# A minibinder against the helices of a DinB-like domain

The site on this DinB-like domain-containing protein from Moritella poses a mixed chemical problem. Its helices display valine, leucine and cysteine among threonines and basic side chains, so a binder has to cover nonpolar surface while accommodating polar neighbours. All structures and changes in binding described here come from computation, not measurement.

Target sequence: MVIDPVEQFRMVIKGNIEGVDQGVALLTSMTNDQYCMRAKPYVNSCIGEHLRHVLDLYYALKEHVGIIDYDVRRRGALVESCRVTGLCELHKIKTWLLSLQPSMMNNKMIMSTEISMVDTLVAQVETSLIRELIFVSSHAVHHYALMDISAKLCDFDTPDNMGVAPATLTALRNDASCVQ

Starting binder, 67 residues: MIYEKNATKEEVKKFLEEIGAEEEQYEEVIKNIQPGDEIYVHKDEDGTYYIVIIRNKKLIIFELELQ

The predicted pose of the binder on its target:
């Protein structure tokens, strides 16, 4: 069965907004000191650096001019150490996601990314907005899972289901329904 | 970023007066503030001001319009 393209676009936007809301829930549940904690030796990055990574991907997609460059990194930016900056950036991304219209699905896009672990090799490929929103939201889930592990290693609580993949959450809901 | 620390209601009032916030928005923001709120004034890289309120792990944001 084929899902209507407009409905599929709306579903992808909804999934991205859910991911952004998960970031907001995380940041409002912690202090700025916790945002900057590092659970060494297991995790070298703080929650702020992980969130900056997620936001960099969204900004690369949002702010692109012809080419989406996911390798632009705001290392050392205030968002890495300031929880309130992170909340404001998440708000700006959510506002942008809410502004997206189905007519934008057909805009031609080029994505650029480094592909080599040992050399500087850059790939450029044709893509679409919906495909890149799926990529960015999936990558955000990955970083949320790392943030959740970091929080647990630092002995502070996080919202339920932090960084759990959508398919896993669906399976969990179906199991709970069967147990009724 | 104007403030990195929890602001008081009085500090928010003074800030809104200093930047010349529109009367209607001033009243909306101040009316919204409740005891126990965690409040921040934030300026983004585009120069836009926000009042950021965290209440019971929920986020309330006002994007300020200057006229």
């Amino acid at each position: 069965m084929v899902i209507d393209p407009v409905e599929q676009f709306r579903m992808v936007i909804k999934g991205n907004i859910e991911g952004v809301d998960q970031g907001v829930a995380l940041l409002t549940s912690m202090t700025n000191d916790q945002y900057c904690m590092r659970a060494k030796p297991y995790v070298n990055s703080c929650i702020g650096e992980h969130l900056r990574h997620v936001l960099d991907l969204y900004y690369a997609l949002k702010e692109h001019v012809g080419i989406i460059d996911y390798d632009v990194r705001r290392r050392g930016a205030l968002v890495e150490s300031c929880r309130v900056t992170g909340l404001c950036e998440l708000h700006k991304i959510k506002t942008w996601l809410l502004s997206l219209q189905p007519s934008m699905m057909n805009n031609k896009m080029i994505m650029s990314t480094e592909i080599s672990m040992v050399d500087t090799l850059v790939a450029q490929v044709e893509t679409s907005l919906i495909r890149e929103l799926i990529f960015v939201s999936s990558h955000a889930v990955h970083h949320y899972a790392l943030m959740d592990i970091s929080a647990k290693l630092c002995d502070f609580d996080t919202p339920d289901n932090m960084g759990v993949a959508p398919a896993t959450l669906t399976a969990l809901r179906n199991d709970a329904s069967c147990v009724q | 970023m104007i403030y990195e620390k929890n602001a008081t209601k009085e500090e928010v009032k003074k800030f809104l007066e200093e930047i010349g916030a529109e009367e209607e928005q001033y009243e909306e923001v101040i009316k919204n503030i409740q005891p126990g709120d965690e409040i921040y004034v934030h300026k983004d890289e585009d120069g836009t001001y926000y009042i950021v309120i965290i209440r019971n792990k929920k986020l309330i944001i006002f994007e300020l319009e200057l006229q």

The binder presents three strands to the site. Each variant is compared with the reference, the best design up to that point.

## The N-terminal loop and the sheet face

The variant combining methionine 1 to asparagine, tyrosine 3 to glutamate and histidine 42 to asparagine looks, in prediction, like a better binder than the starting design. On the first strand, Asn42 keeps histidine's contact with target Cys88, adds target Val84 and hydrogen-bonds to target Thr85, whose hydroxyl suits a small amide. Asn1 touches target Cys36, while Glu3 has no steady partner. Binder Glu4 takes over the salt bridge to target Arg83 from binder Glu38. The new hydrogen bond may help, but credit cannot be divided. All three mutations carry forward.

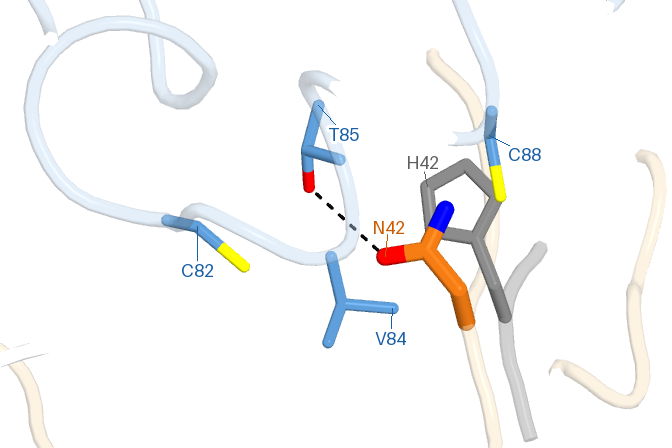
Histidine 42 to asparagine, with the old side chain in gray, the new one in orange, and target Val84, Thr85 and Cys88 in blue. These views use one predicted model apiece and draw its polar contacts as dashes; the text counts only contacts that most of the models share.

Against the reference, tyrosine 50 to isoleucine with leucine 59 to phenylalanine likely loses heavily on binding. Tyr50, on the second strand, rests on target Cys88 in the reference, and Leu59, on the third, covers target Val24 and Leu87. The variant yields no reliable pose, so its contacts cannot explain the loss. Both mutations are dropped.

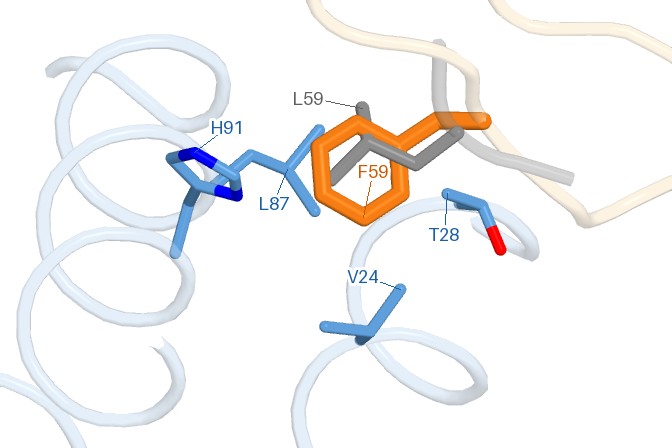
Leucine 59 to phenylalanine, near target Val24, Thr28 and Leu87.

Isoleucine 2 to proline with isoleucine 39 to valine gives what is likely a better binder. Position 2 loses its backbone hydrogen bond to target Asn32, first-strand position 39 has no steady partner either way, and binder Glu38 regains its bridge to target Arg83. Proline may stiffen the loop, though the contacts leave the gain largely unexplained. This variant becomes the reference.

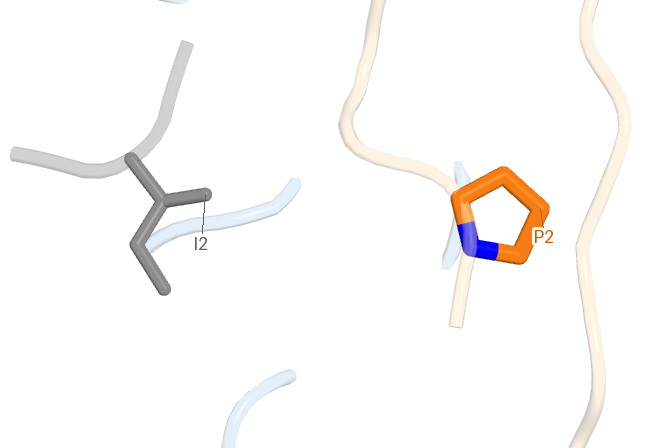
Isoleucine 2 to proline, with the old binder overlaid on the new pose and no target residue near enough to draw.

## The polar rim and the loops

The variant with aspartate 44 to glutamate and lysine 57 to glutamine looks like a worse binder in the model. First-strand Asp44 forms a salt bridge with target Lys92, whereas the longer Glu44 loses it and approaches target Glu89. That repulsion could explain the decline, although binder Glu45 sheds a similar contact. Loop residue Gln57 keeps the backbone hydrogen bond to target Thr28 and packs against it and target Ser29. The reference stands.

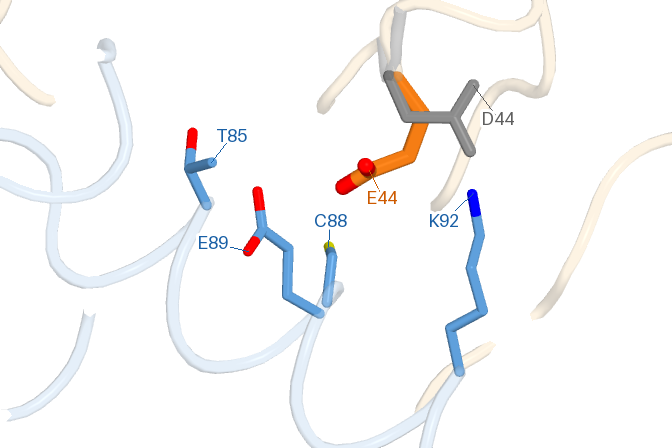
Aspartate 44 to glutamate, beside target Glu89 and Lys92.

Tyrosine 40 to alanine with aspartate 44 to threonine likely ties the reference on binding. First-strand Ala40 still touches target Val84 but lacks tyrosine's hydrogen bond to target Arg83, and Thr44 merely rests against target Lys92. Binder Glu4 also loses its contacts. In possible compensation, binder Glu45 pairs with target Arg74 and binder Tyr50 reaches target His91. Neither mutation is kept.

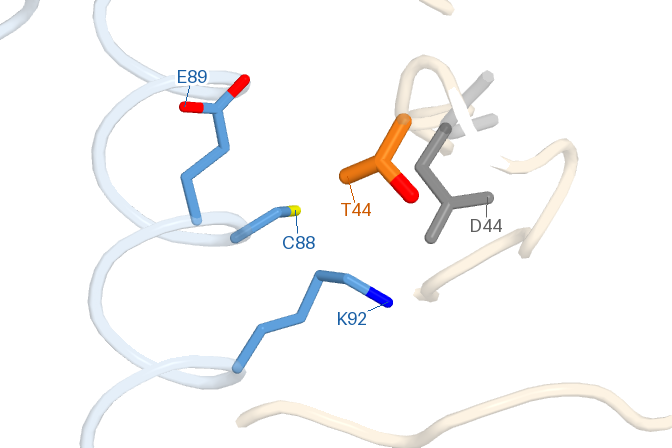
Aspartate 44 to threonine, with target Cys88, Glu89 and Lys92.

Asparagine 6 to leucine with lysine 57 to glycine makes a likely better binder. Loop position 6 has no steady partner before or after, and Gly57 only grazes target Thr28, giving up the backbone hydrogen bond. The pose shifts: binder Pro2 meets target Cys82, and binder Glu3 replaces Glu4 against target Asn32 and Arg83. The gain may come from this reseating, which either mutation could cause. Both carry forward.

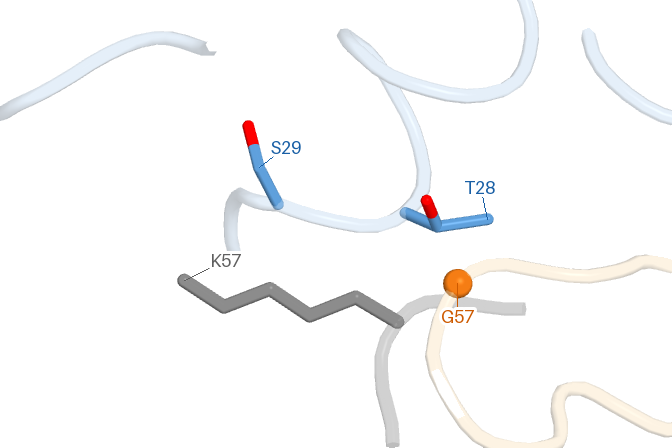
Lysine 57 to glycine, next to target Thr28 and Ser29.

The variant with alanine 7 to aspartate and glutamate 22 to aspartate looks neither better nor worse in predicted binding. Both loop positions lack steady target contacts with either side chain, which fits the tie. The reference is unchanged.

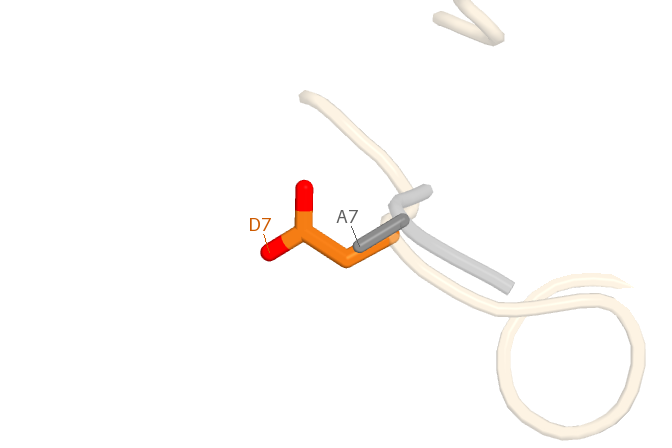
Alanine 7 to aspartate, with no target residue within drawing range.

## The Arg83 patch and the nonpolar centre

Against the reference, glutamate 3 to aspartate with isoleucine 61 to leucine likely loses by a wide margin. Glu3 packs on target Asn32, Arg83 and Val84, forms a salt bridge with Arg83 and hydrogen-bonds to the Val84 backbone. Asp3 keeps only the Val84 contacts, perhaps because it is a methylene shorter. Third-strand Leu61 retains target Cys88 and His91, but binder Leu59 slips off target Val24, so either mutation could contribute. Both are discarded.

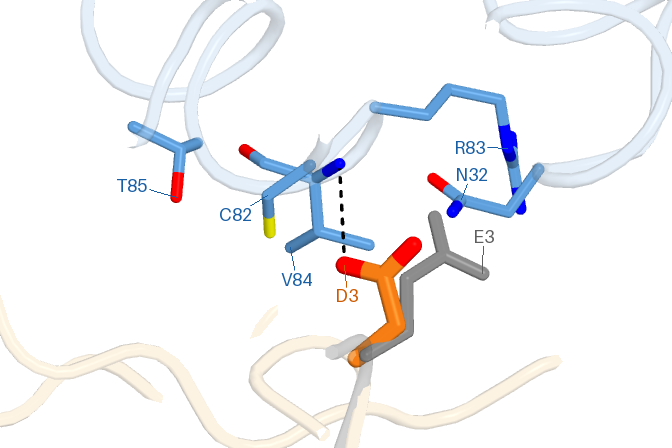
Glutamate 3 to aspartate, with target Asn32, Arg83 and Val84.

Asparagine 42 to isoleucine, aspartate 44 to tyrosine and valine 52 to leucine together give a likely much poorer binder. Ile42 cannot hydrogen-bond to target Thr85, and Tyr44 trades the target Lys92 salt bridge for packing. Second-strand Leu52 spreads from target Val84 onto Leu87 and Cys88, while binder Ile54 loses target Leu87. The added nonpolar bulk apparently fails to repay the lost polar bonds and may crowd the sheet face. The reference stays.

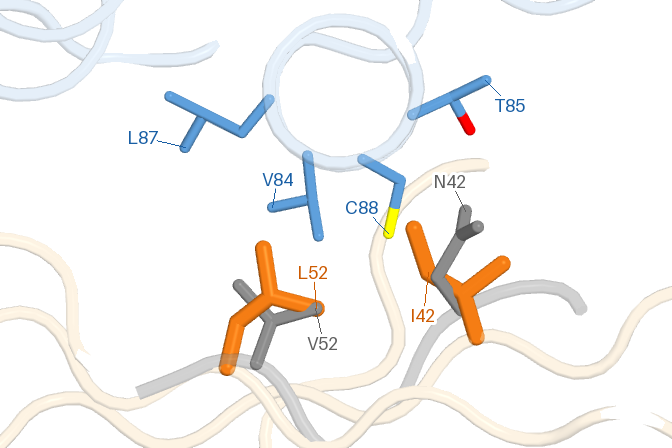
Asparagine 42 to isoleucine and valine 52 to leucine, facing target Val84, Thr85, Leu87 and Cys88.

The variant with tyrosine 40 to valine and isoleucine 61 to serine looks far worse in predicted binding. It removes the hydroxyl that bonds to target Arg83 and the nonpolar side chain covering target Cys88 and His91, and no dependable pose emerges. The earlier tie with Ala40 casts suspicion on Ser61, without isolating it. Neither is retained.

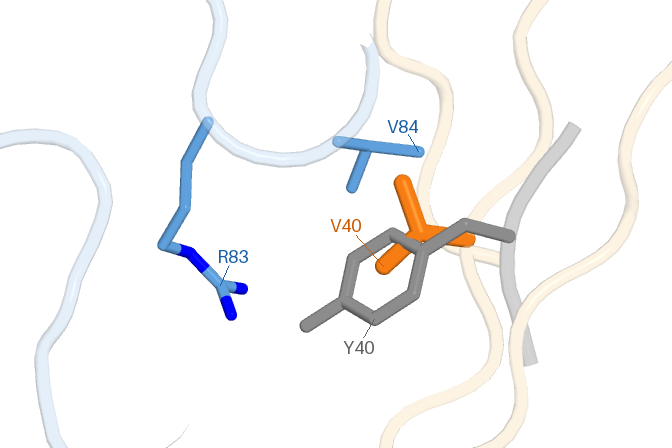
Tyrosine 40 to valine, near target Arg83 and Val84.

Glutamate 3 to aspartate with tyrosine 50 to glutamate likely loses badly to the reference. This time Asp3 touches only target Asn32, again missing target Arg83. Glu50 keeps target Cys88 but loses tyrosine's packing on target Lys92, forming no salt bridge despite the opposite charges. An aromatic ring may suit that surface better. The variant is set aside.

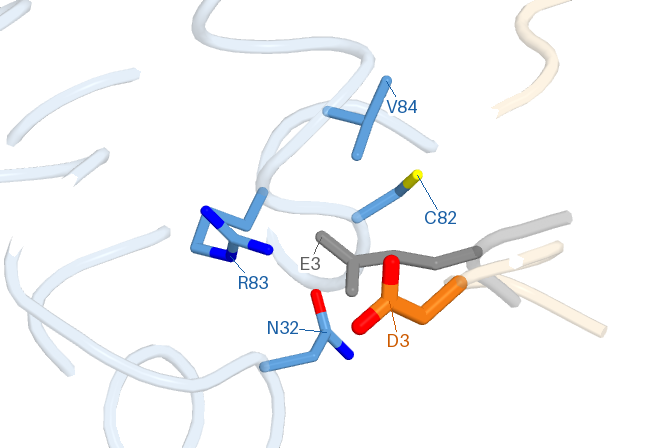
Glutamate 3 to aspartate, shown with target Asn32, Cys82, Arg83 and Val84.

Glutamate 3 to glutamine with isoleucine 61 to glutamate is likely a far poorer binder. Gln3 has glutamate's length without its charge, and moves to target Leu78 and Cys82, leaving binder Glu38 to pair with target Arg83. Glu61 holds no steady contact, and binder Asn42, Tyr50 and Ile54 each lose packing, suggesting that the sheet loosens. The reference holds.

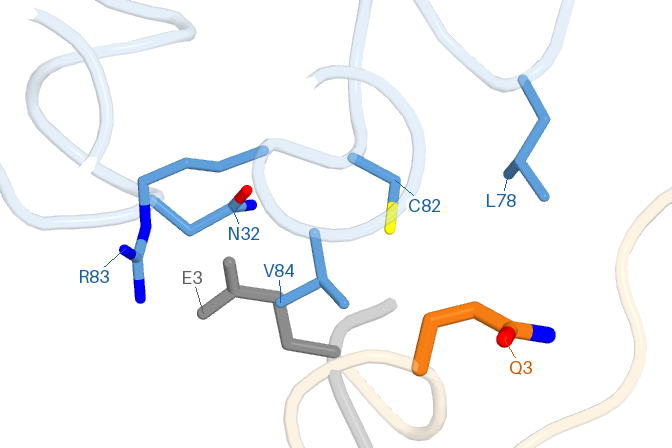
Glutamate 3 to glutamine, among target Leu78, Cys82 and Arg83.

The variant with glycine 57 to tyrosine and leucine 59 to tryptophan looks like a much worse binder in the model. Tyr57 restores the backbone hydrogen bond to target Thr28 and touches target Ser29, while Trp59 adds Thr28 to leucine's partners, target Val24 and Leu87. However, binder Pro2 leaves target Cys82, and binder Glu4 displaces Glu3 at target Asn32 and Arg83. The larger rings may undo the earlier reseating. Both are dropped.

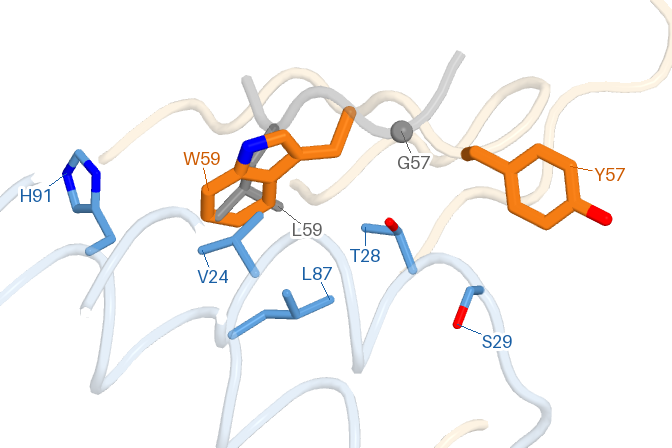
Leucine 59 to tryptophan and glycine 57 to tyrosine, over target Val24, Thr28, Ser29 and Leu87.

Against the reference, glutamate 3 to arginine with isoleucine 61 to alanine likely loses substantially. Arg3, plausibly repelled by target Arg83, lies on target Leu78 and Cys82, and binder Glu4 takes the salt bridge. Binder Pro2 loses target Cys82, and the small Ala61 keeps target His91 but not Cys88. Neither mutation carries forward.

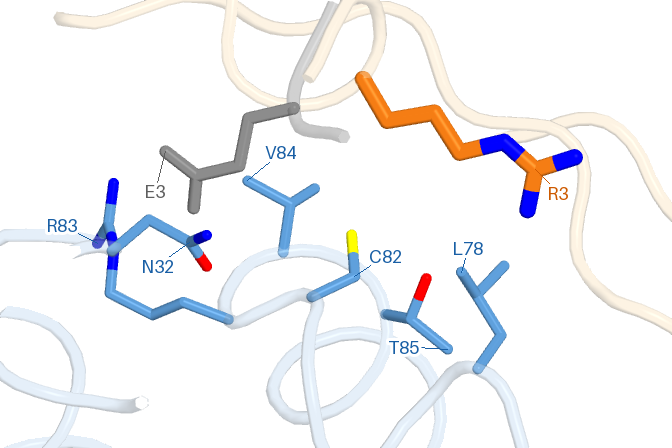
Glutamate 3 to arginine, with target Leu78, Cys82 and Arg83.

Proline 2 to leucine, glutamate 3 to threonine and valine 52 to alanine give a likely far weaker binder. Leu2 loses proline's contacts with target Asn32 and Cys82. Thr3 packs on target Cys82 and Val84 and hydrogen-bonds to target Thr85, but abandons target Arg83, which gains binder Glu38 and loses binder Tyr40's hydrogen bond. Ala52 only brushes target Val84 and Cys88, probably leaving the centre underfilled. The reference remains.

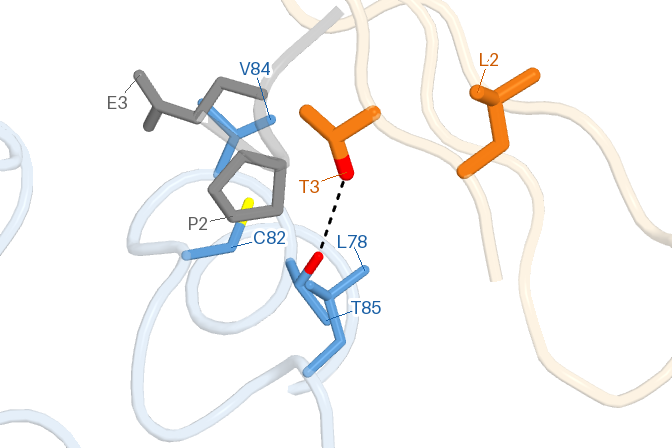
Glutamate 3 to threonine and proline 2 to leucine, with the old binder overlaid on the new pose, near target Cys82, Val84 and Thr85.

## What the site favors

The best design carries Asn1, Pro2, Glu3, Leu6, Val39, Asn42 and Gly57. It has a confidently modelled interface and is predicted to bind far better than the start.

Final binder: NPEEKLATKEEVKKFLEEIGAEEEQYEEVIKNIQPGDEVYVNKDEDGTYYIVIIRNGKLIIFELELQ

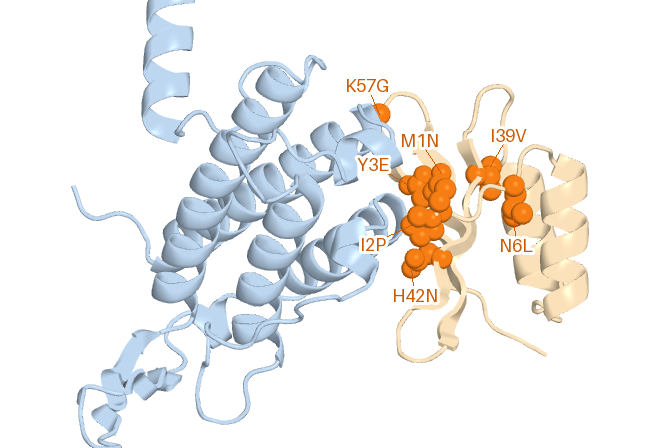
The final complex, with the target pale blue, the binder pale orange and side chains differing from the start as orange spheres.

Because every variant combines mutations, preferences at single positions are inferences. The predictions favor medium aliphatic side chains on the sheet: binder Val52 on target Val84, Ile54 on Thr28 and Leu87, Leu59 on Val24 and Leu87, and Ile61 on Cys88 and His91. Binder Tyr50 extends that cover to target Lys92.

Around this centre, they favor polar groups of matching reach: binder Glu3 for target Arg83, Asn42 for Thr85 and Asp44 for Lys92. Binder Pro2 packs on target Asn32 and Cys82, and glycine suits loop position 57. The polar bonds of binder Tyr40 and Asp44 appear replaceable when other contacts compensate.

The predictions argue against shortening, neutralizing or reversing the acid at binder position 3, placing rings at 59, replacing Tyr50 or Ile61, resizing Val52, and extending an acid toward target Glu89.